The target is a transglycosylase SLT domain-containing protein from Gammaproteobacteria, possibly just one domain of it: MKPFFLSAIFMALFFSEFVYAENSSQQITKNSTKQDLPDTEFRKKLIETIKRADESFYDRFDAKVWLFEQAKRLERVAPHIPEDERWEILRLVHKEAKTFDLDPMLVLALINVESNFDQYAVSSAGALGLMQVMPFWKNEIGHPDDNLNEIQTNLKYGCAILSLYLKREKNDKAMALGRYNGSRGKYWYPMRVFKAMRKVWHP

The starting binder is a nanobody of 116 residues: QVQLQESGGGLVQPGGSLRLSCAASGDISSIFEVGWYRQSPGKQRELVATIFSDGFTIHVYSVKGRFTISRENAKNAWYLQMNSLKPEDTGVYYCHATLRTGSSSWGQGTQVTVSS

The two are predicted to dock like this:
Amino acid sequence: MKPFFLSAIFMALFFSEFVYAENSSQQITKNSTKQDLPDTEFRKKLIETIKRADESFYDRFDAKVWLFEQAKRLERVAPHIPEDERWEILRLVHKEAKTFDLDPMLVLALINVESNFDQYAVSSAGALGLMQVMPFWKNEIGHPDDNLNEIQTNLKYGCAILSLYLKREKNDKAMALGRYNGSRGKYWYPMRVFKAMRKVWHP
Amino acid sequence: QVQLQESGGGLVQPGGSLRLSCAASGDISSIFEVGWYRQSPGKQRELVATIFSDGFTIHVYSVKGRFTISRENAKNAWYLQMNSLKPEDTGVYYCHATLRTGSSSWGQGTQVTVSS
């Protein structure tokens, strides 16, 4: 019986809403302080975030240093994401990365490459959210009712999947990242993640 | 702009060693990452090893343990030490630099031939 020749033409059907920064005026108004203390609102959010994040950090000083640096970097990279959401992403990335023995900087770089921090990103193949998790993982490692668009749920799945691939590849990050994106043995994807990690999250 | 010049290629027997050099000139301070790529006959150019400005290195699986990428800042040079060479390592080896601006440059390539 001859093999059925069917080229899988991936037609990119974007059903996503227009992701445009139409609320730039709202971002400006949220940045209400421009005096000699330009970081008053930033510092307030930092302190609030530290209080919620103590469990995954070694101590409050470690939390302060990490959140301070990464919040500035995330604001620069992803100004299109609402400020409160950016702080929540950082807190939850650190929590879930540490839960699965992952480097939070690696997870941030992967999110940067996969979705550019768009919680509602959808690929042409149906991958969802921050870490671009395929829905079939709900049946493999989770629950069918899980919402992969929720920040923490997506991060739990993405970190669990990456952790499983690291174990399978005996902690070879490049090979594990290749598995993560379906290109094991090719280095174009791992290199994108490693470059983002060094350029943005750990310069 | 950065200019790259490779050297150190040649003919070597299986099990032998070579050391490739990549000398850079121009806007050296903006170099973010340097990699070695190779192109075997009839194949696409593929990554061999890379080193970032912070010292982080990647060696692809097929060369891990045999090849070592390194940097000498004083000479603005990068090296690929190739040990335990095999016939499948034969190809043209290219140095590639990525700048912090996102632009990149290739060297002209140097031939490595592993043959008895």

The site is a largely helical surface where the target's Tyr187, Met191 and Phe194 lie beside the basic Lys195, Arg198 and Lys199. The nanobody meets it with all three CDR loops and part of its framework. Numbering runs sequentially along each chain and follows no antibody scheme.

Every structure and binding effect here is computed, and none is measured. Each step edits the best design so far, called the parent.

Problem: What do Phe52Leu and Asp54Asn do together? In the binder's CDR2, Phe52 lies against the target's Phe194, Lys195 and Arg198, while Asp54 forms a salt bridge with Arg198.

Solution: Computed binding goes down sharply, and the variant cannot be placed reliably. Losing the ring, the charge or both could be responsible. The starting design remains the parent.

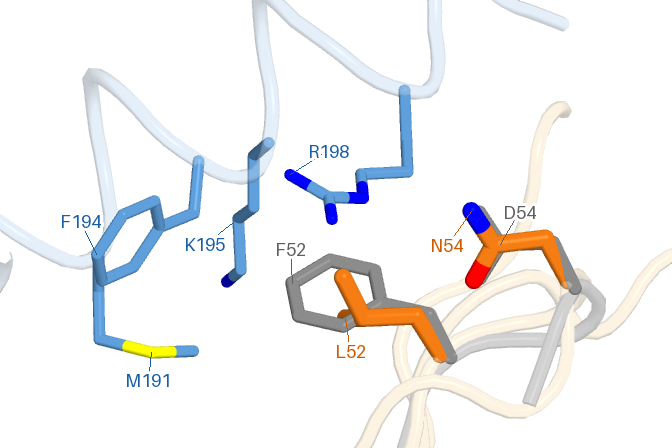
Phe52Leu and Asp54Asn overlaid on the parent's pose, with old side chains gray, new ones orange, and the target's Met191, Phe194, Lys195 and Arg198 blue. Only one of the repeated predictions is pictured each time, with dashes for its possible hydrogen bonds; a bond that most other predictions lack is treated as absent in the text.

Problem: How does Ile58Leu fare? This CDR2 isoleucine rests against the target's Tyr187 and Phe194.

Solution: The edit is predicted to improve binding and is carried forward. Leucine keeps both contacts and reaches Met191 too, while the binder's Asp54 settles against Arg198. Branching one carbon farther from the backbone probably suits this hydrophobic patch.

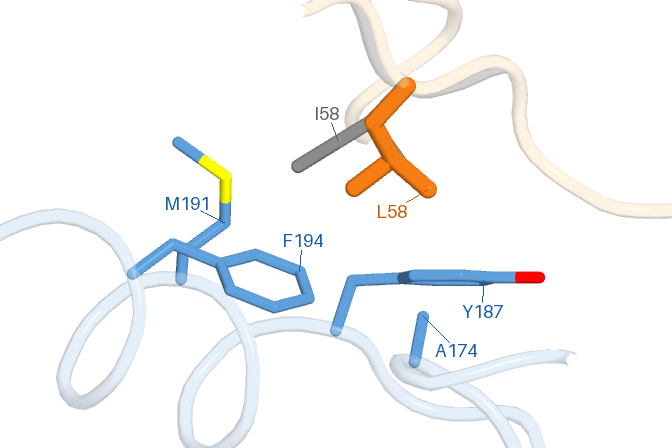
Ile58Leu in the new pose, beside the target's Ala174, Tyr187, Met191 and Phe194.

Problem: What follows from Phe32Gln with Phe52Asn? Phe32, in CDR1, leans on the target's Lys195 and Arg198. Phe52 now covers those two, plus Met191 and Phe194.

Solution: The pair is predicted to impair binding severely, leaving no trustworthy pose. Lysine and arginine have long carbon stems, which amides probably cover less well than rings, though the two edits cannot be separated.

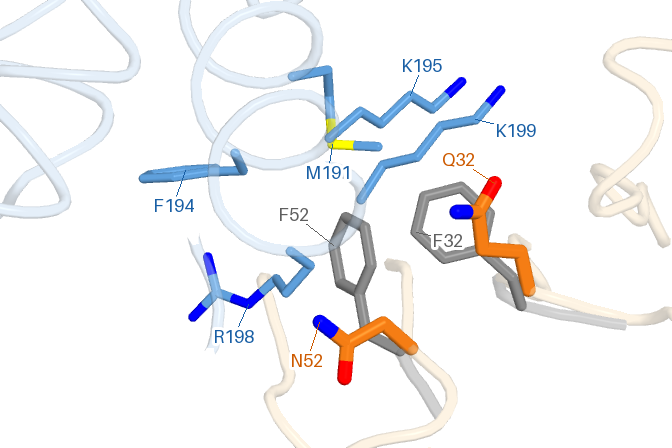
Phe32Gln and Phe52Asn overlaid on the parent's pose, near the target's Phe194, Lys195 and Arg198.

Problem: What does Phe52Trp do alone? It enlarges the ring that meets the target's Met191, Phe194, Lys195 and Arg198.

Solution: Computed binding goes down. Tryptophan touches the same four residues, but the binder's Phe32 loses Lys195. The extra bulk may disturb a neighbor without finding a new partner.

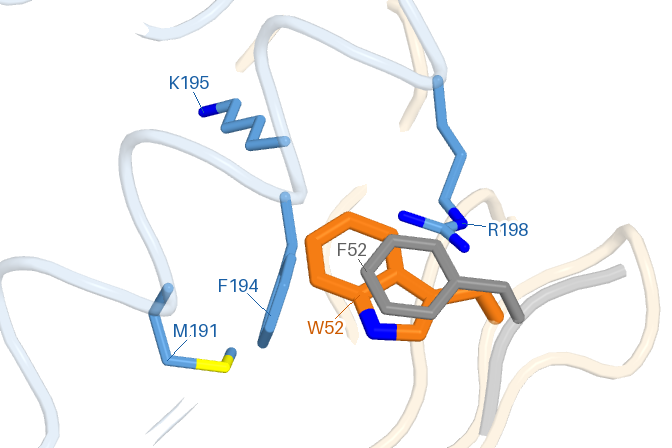
Phe52Trp among the target's Met191, Phe194, Lys195 and Arg198.

Problem: What is the effect of Arg100Gly? In the parent, this CDR3 arginine only grazes the target's Lys199.

Solution: There is a large fall in computed binding. Glycine makes a backbone hydrogen bond to Lys199, while the binder's Asp54 sits less closely against Arg198. These small shifts hardly explain the drop, although glycine might loosen the loop.

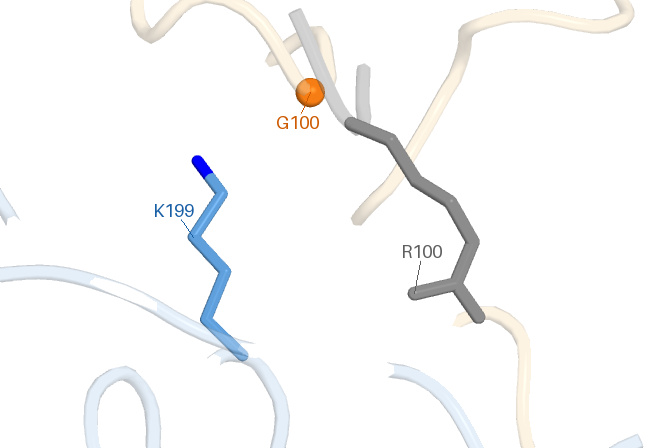
Arg100Gly beside the target's Lys199.

Problem: How do Asp54Leu and Leu58Glu work out? Asp54 pairs with the target's Arg198, and Leu58 sits against Tyr187, Met191 and Phe194.

Solution: Together they are predicted to impair binding greatly, and no dependable pose emerges. One edit removes a salt bridge and the other brings charge to a hydrophobic patch, so either could be costly.

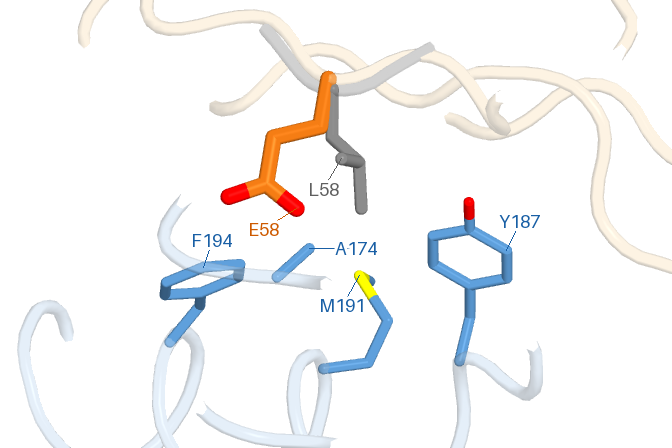
Leu58Glu overlaid on the parent's pose, with the target's Ala174, Tyr187, Met191 and Phe194.

Problem: What about Phe32Tyr and Glu33Phe in CDR1? Phe32 contacts the target's Lys195 and Arg198, while Glu33 just brushes Met191 and Lys195.

Solution: Computed binding drops steeply, and the model cannot settle on a pose. The added bulk may crowd the loop, or the acid near Lys195 may be missed.

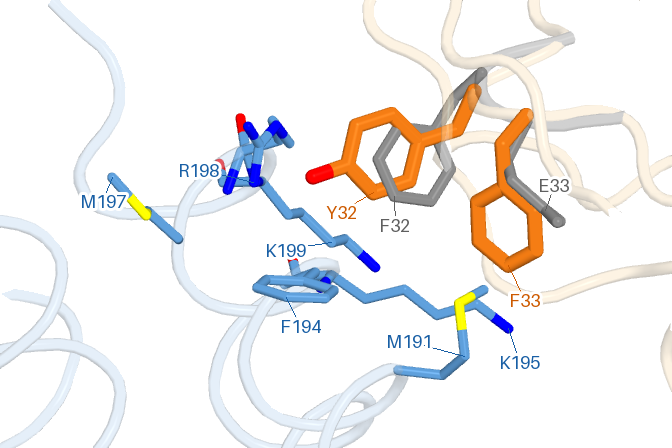
Phe32Tyr and Glu33Phe overlaid on the parent's pose, near the target's Met191, Lys195 and Arg198.

Problem: What does Glu33Met do by itself? The glutamate has only slight contact with the target's Met191 and Lys195.

Solution: It is predicted to impair binding markedly. Methionine makes fuller contact with both, but the binder's Leu47 loses Met191 and Asp54 fits less snugly against Arg198. Negative charge may be worth more than extra packing beside this basic stretch.

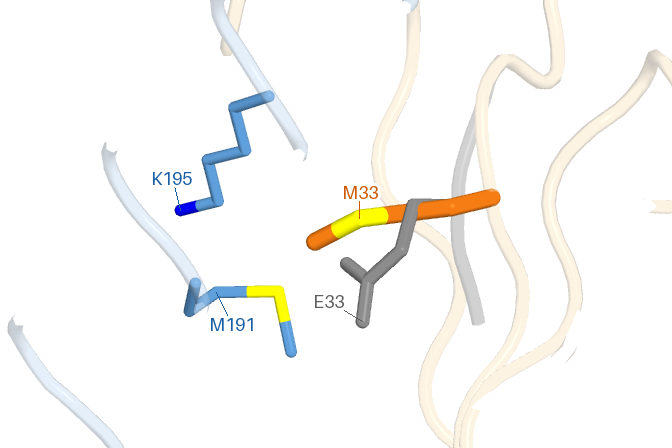
Glu33Met next to the target's Met191 and Lys195.

Problem: Where do Phe32Ile and Phe56Leu lead? Phe32 lies along the target's Lys195 and Arg198, and Phe56, in CDR2, along Phe194 and Arg198.

Solution: Computed binding goes far down, with the pose left uncertain. Both replacements are hydrophobic, which suggests that size or ring shape matters in at least one position.

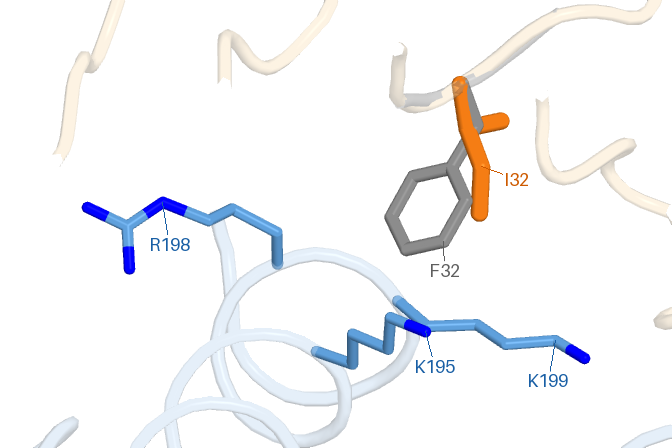
Phe32Ile overlaid on the parent's pose, beside the target's Lys195, Arg198 and Lys199.

Problem: How does Asp54Glu compare? It adds one carbon to the acid that nestles against the target's Arg198 and pairs with its charge.

Solution: This edit is predicted to impair binding heavily, and it yields no reliable pose. The charge is unchanged, so aspartate's shorter reach, or its influence on the CDR2 turn, probably matters.

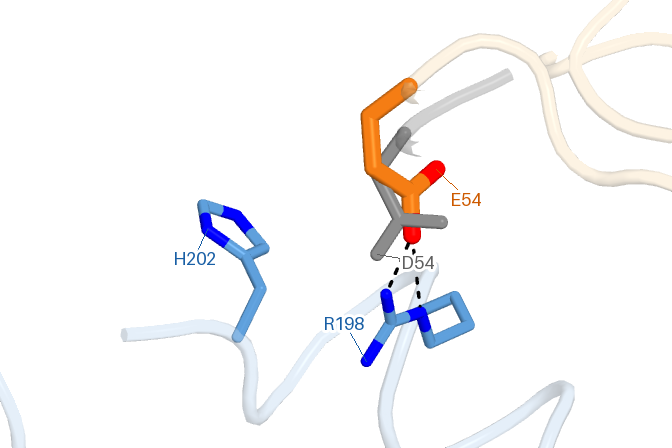
Asp54Glu with the target's Arg198 and His202.

Problem: What comes of Leu58Tyr? The leucine touches the target's Tyr187, Met191 and Phe194.

Solution: Computed binding goes down by a wide margin. Tyrosine keeps those partners and adds Ala174, and the binder's Leu47 gains a backbone hydrogen bond to Tyr187. However, Tyr61 loses its own bond to Tyr187, Phe32 loses Lys195, and Asp54 loosens against Arg198. The larger side chain seems to shift the whole interface.

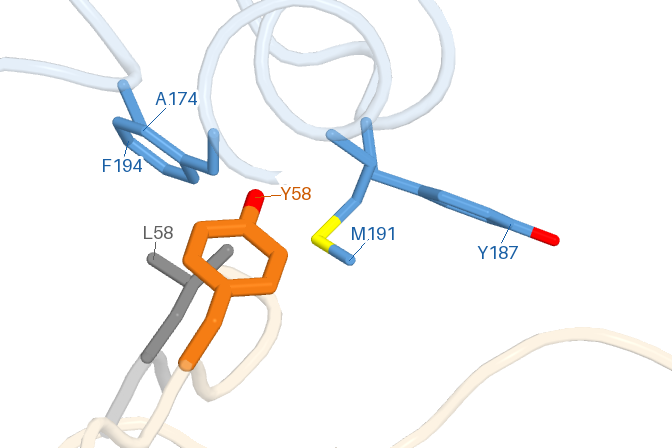
Leu58Tyr among the target's Ala174, Tyr187, Met191 and Phe194.

Problem: What happens with Phe52Gly? It removes the side chain that spans the target's Met191, Phe194, Lys195 and Arg198.

Solution: The edit is predicted to impair binding drastically, and the binder's placement becomes doubtful. Taken with the tryptophan result, this suggests a central space that needs filling and that phenylalanine fits well.

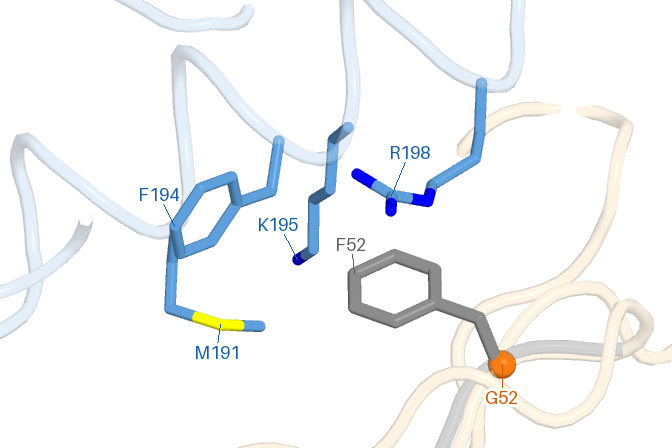
Phe52Gly overlaid on the parent's pose, with the target's Met191, Phe194, Lys195 and Arg198.

Problem: What do Thr98Ser and Thr101Ser do in CDR3? Thr98 skims the target's Lys195, and Thr101 has no consistent partner.

Solution: Computed binding goes up, and both edits join the parent. Ser98 still skims Lys195, and Ser101 lightly touches Lys199. The binder's Arg100 gains a hydrogen bond to the backbone of Arg198, and Leu58 reaches Ala174. Removing two methyl groups may let the loop settle differently, but neither edit can be credited alone.

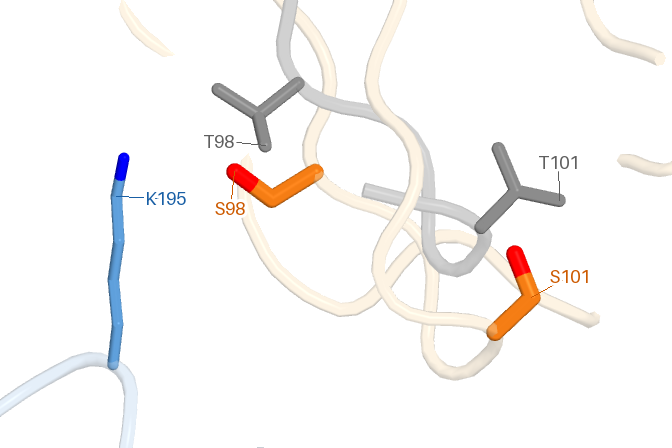
Thr98Ser and Thr101Ser, shown with the target's Lys195.

Problem: How do Phe52Ser and Ser98Glu fare together? Phe52 meets the target's Met191, Phe194, Lys195 and Arg198, while Ser98 is at the fringe of Lys195.

Solution: They are predicted to impair binding substantially, with no credible pose. Losing the ring could be enough, as the glycine variant suggests, so the effect of Glu98 is unknown.

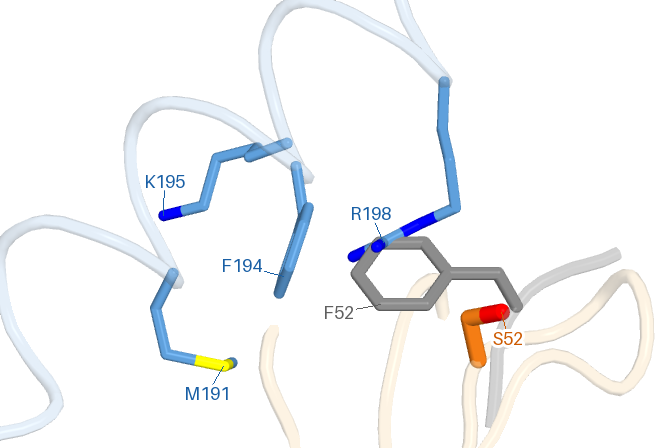
Phe52Ser near the target's Met191, Phe194, Lys195 and Arg198.

Problem: What results from Asp54Ser with Leu58Ile? Asp54 holds the salt bridge to the target's Arg198, and Leu58 contacts Ala174, Tyr187 and Phe194.

Solution: Computed binding falls a long way, and the pose is unresolved. Isoleucine was compatible with a defined pose at the start, so the lost aspartate is the likelier main cause, though both may contribute.

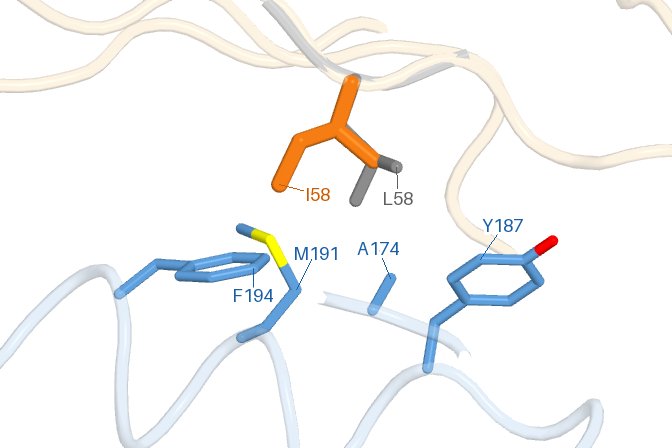
Leu58Ile overlaid on the parent's pose, beside the target's Ala174, Tyr187, Met191 and Phe194.

The best design overall carries Ile58Leu, Thr98Ser and Thr101Ser. It has a confidently modelled interface and is predicted to bind far better than the start: QVQLQESGGGLVQPGGSLRLSCAASGDISSIFEVGWYRQSPGKQRELVATIFSDGFTLHVYSVKGRFTISRENAKNAWYLQMNSLKPEDTGVYYCHASLRSGSSSWGQGTQVTVSS

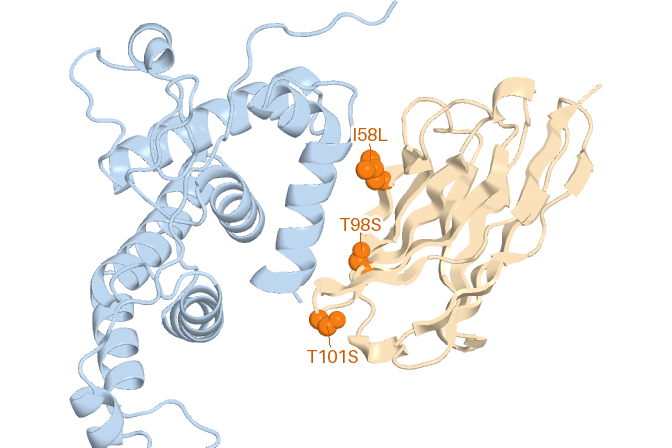
The final complex, with the target pale blue, the binder pale orange, and the changed side chains as orange spheres.

The predictions favor a binder that covers the target's hydrophobic patch with closely fitted side chains. That means phenylalanine at binder position 52, across Met191, Phe194, Lys195 and Arg198, and leucine at 58, against Ala174, Tyr187 and Phe194. The binder's Leu47, Thr50, Val60 and Tyr61, none of them edited, complete the contact around Tyr187 and Met191.

Along the target's basic stretch, the predictions favor the short acid Asp54 opposite Arg198, with Glu33 and Arg100 retained and the serine pair at 98 and 101. The binder's Phe32 and Phe56 also flank Arg198 and look worth keeping, though neither was changed alone.

The changes to avoid, on these predictions, are bulkier rings at 52 or 58, an empty space at 52, a longer or uncharged residue at 54, a hydrophobic replacement at 33, and glycine at 100. Extra contacts at one position appear to help only when the rest of the interface stays in place.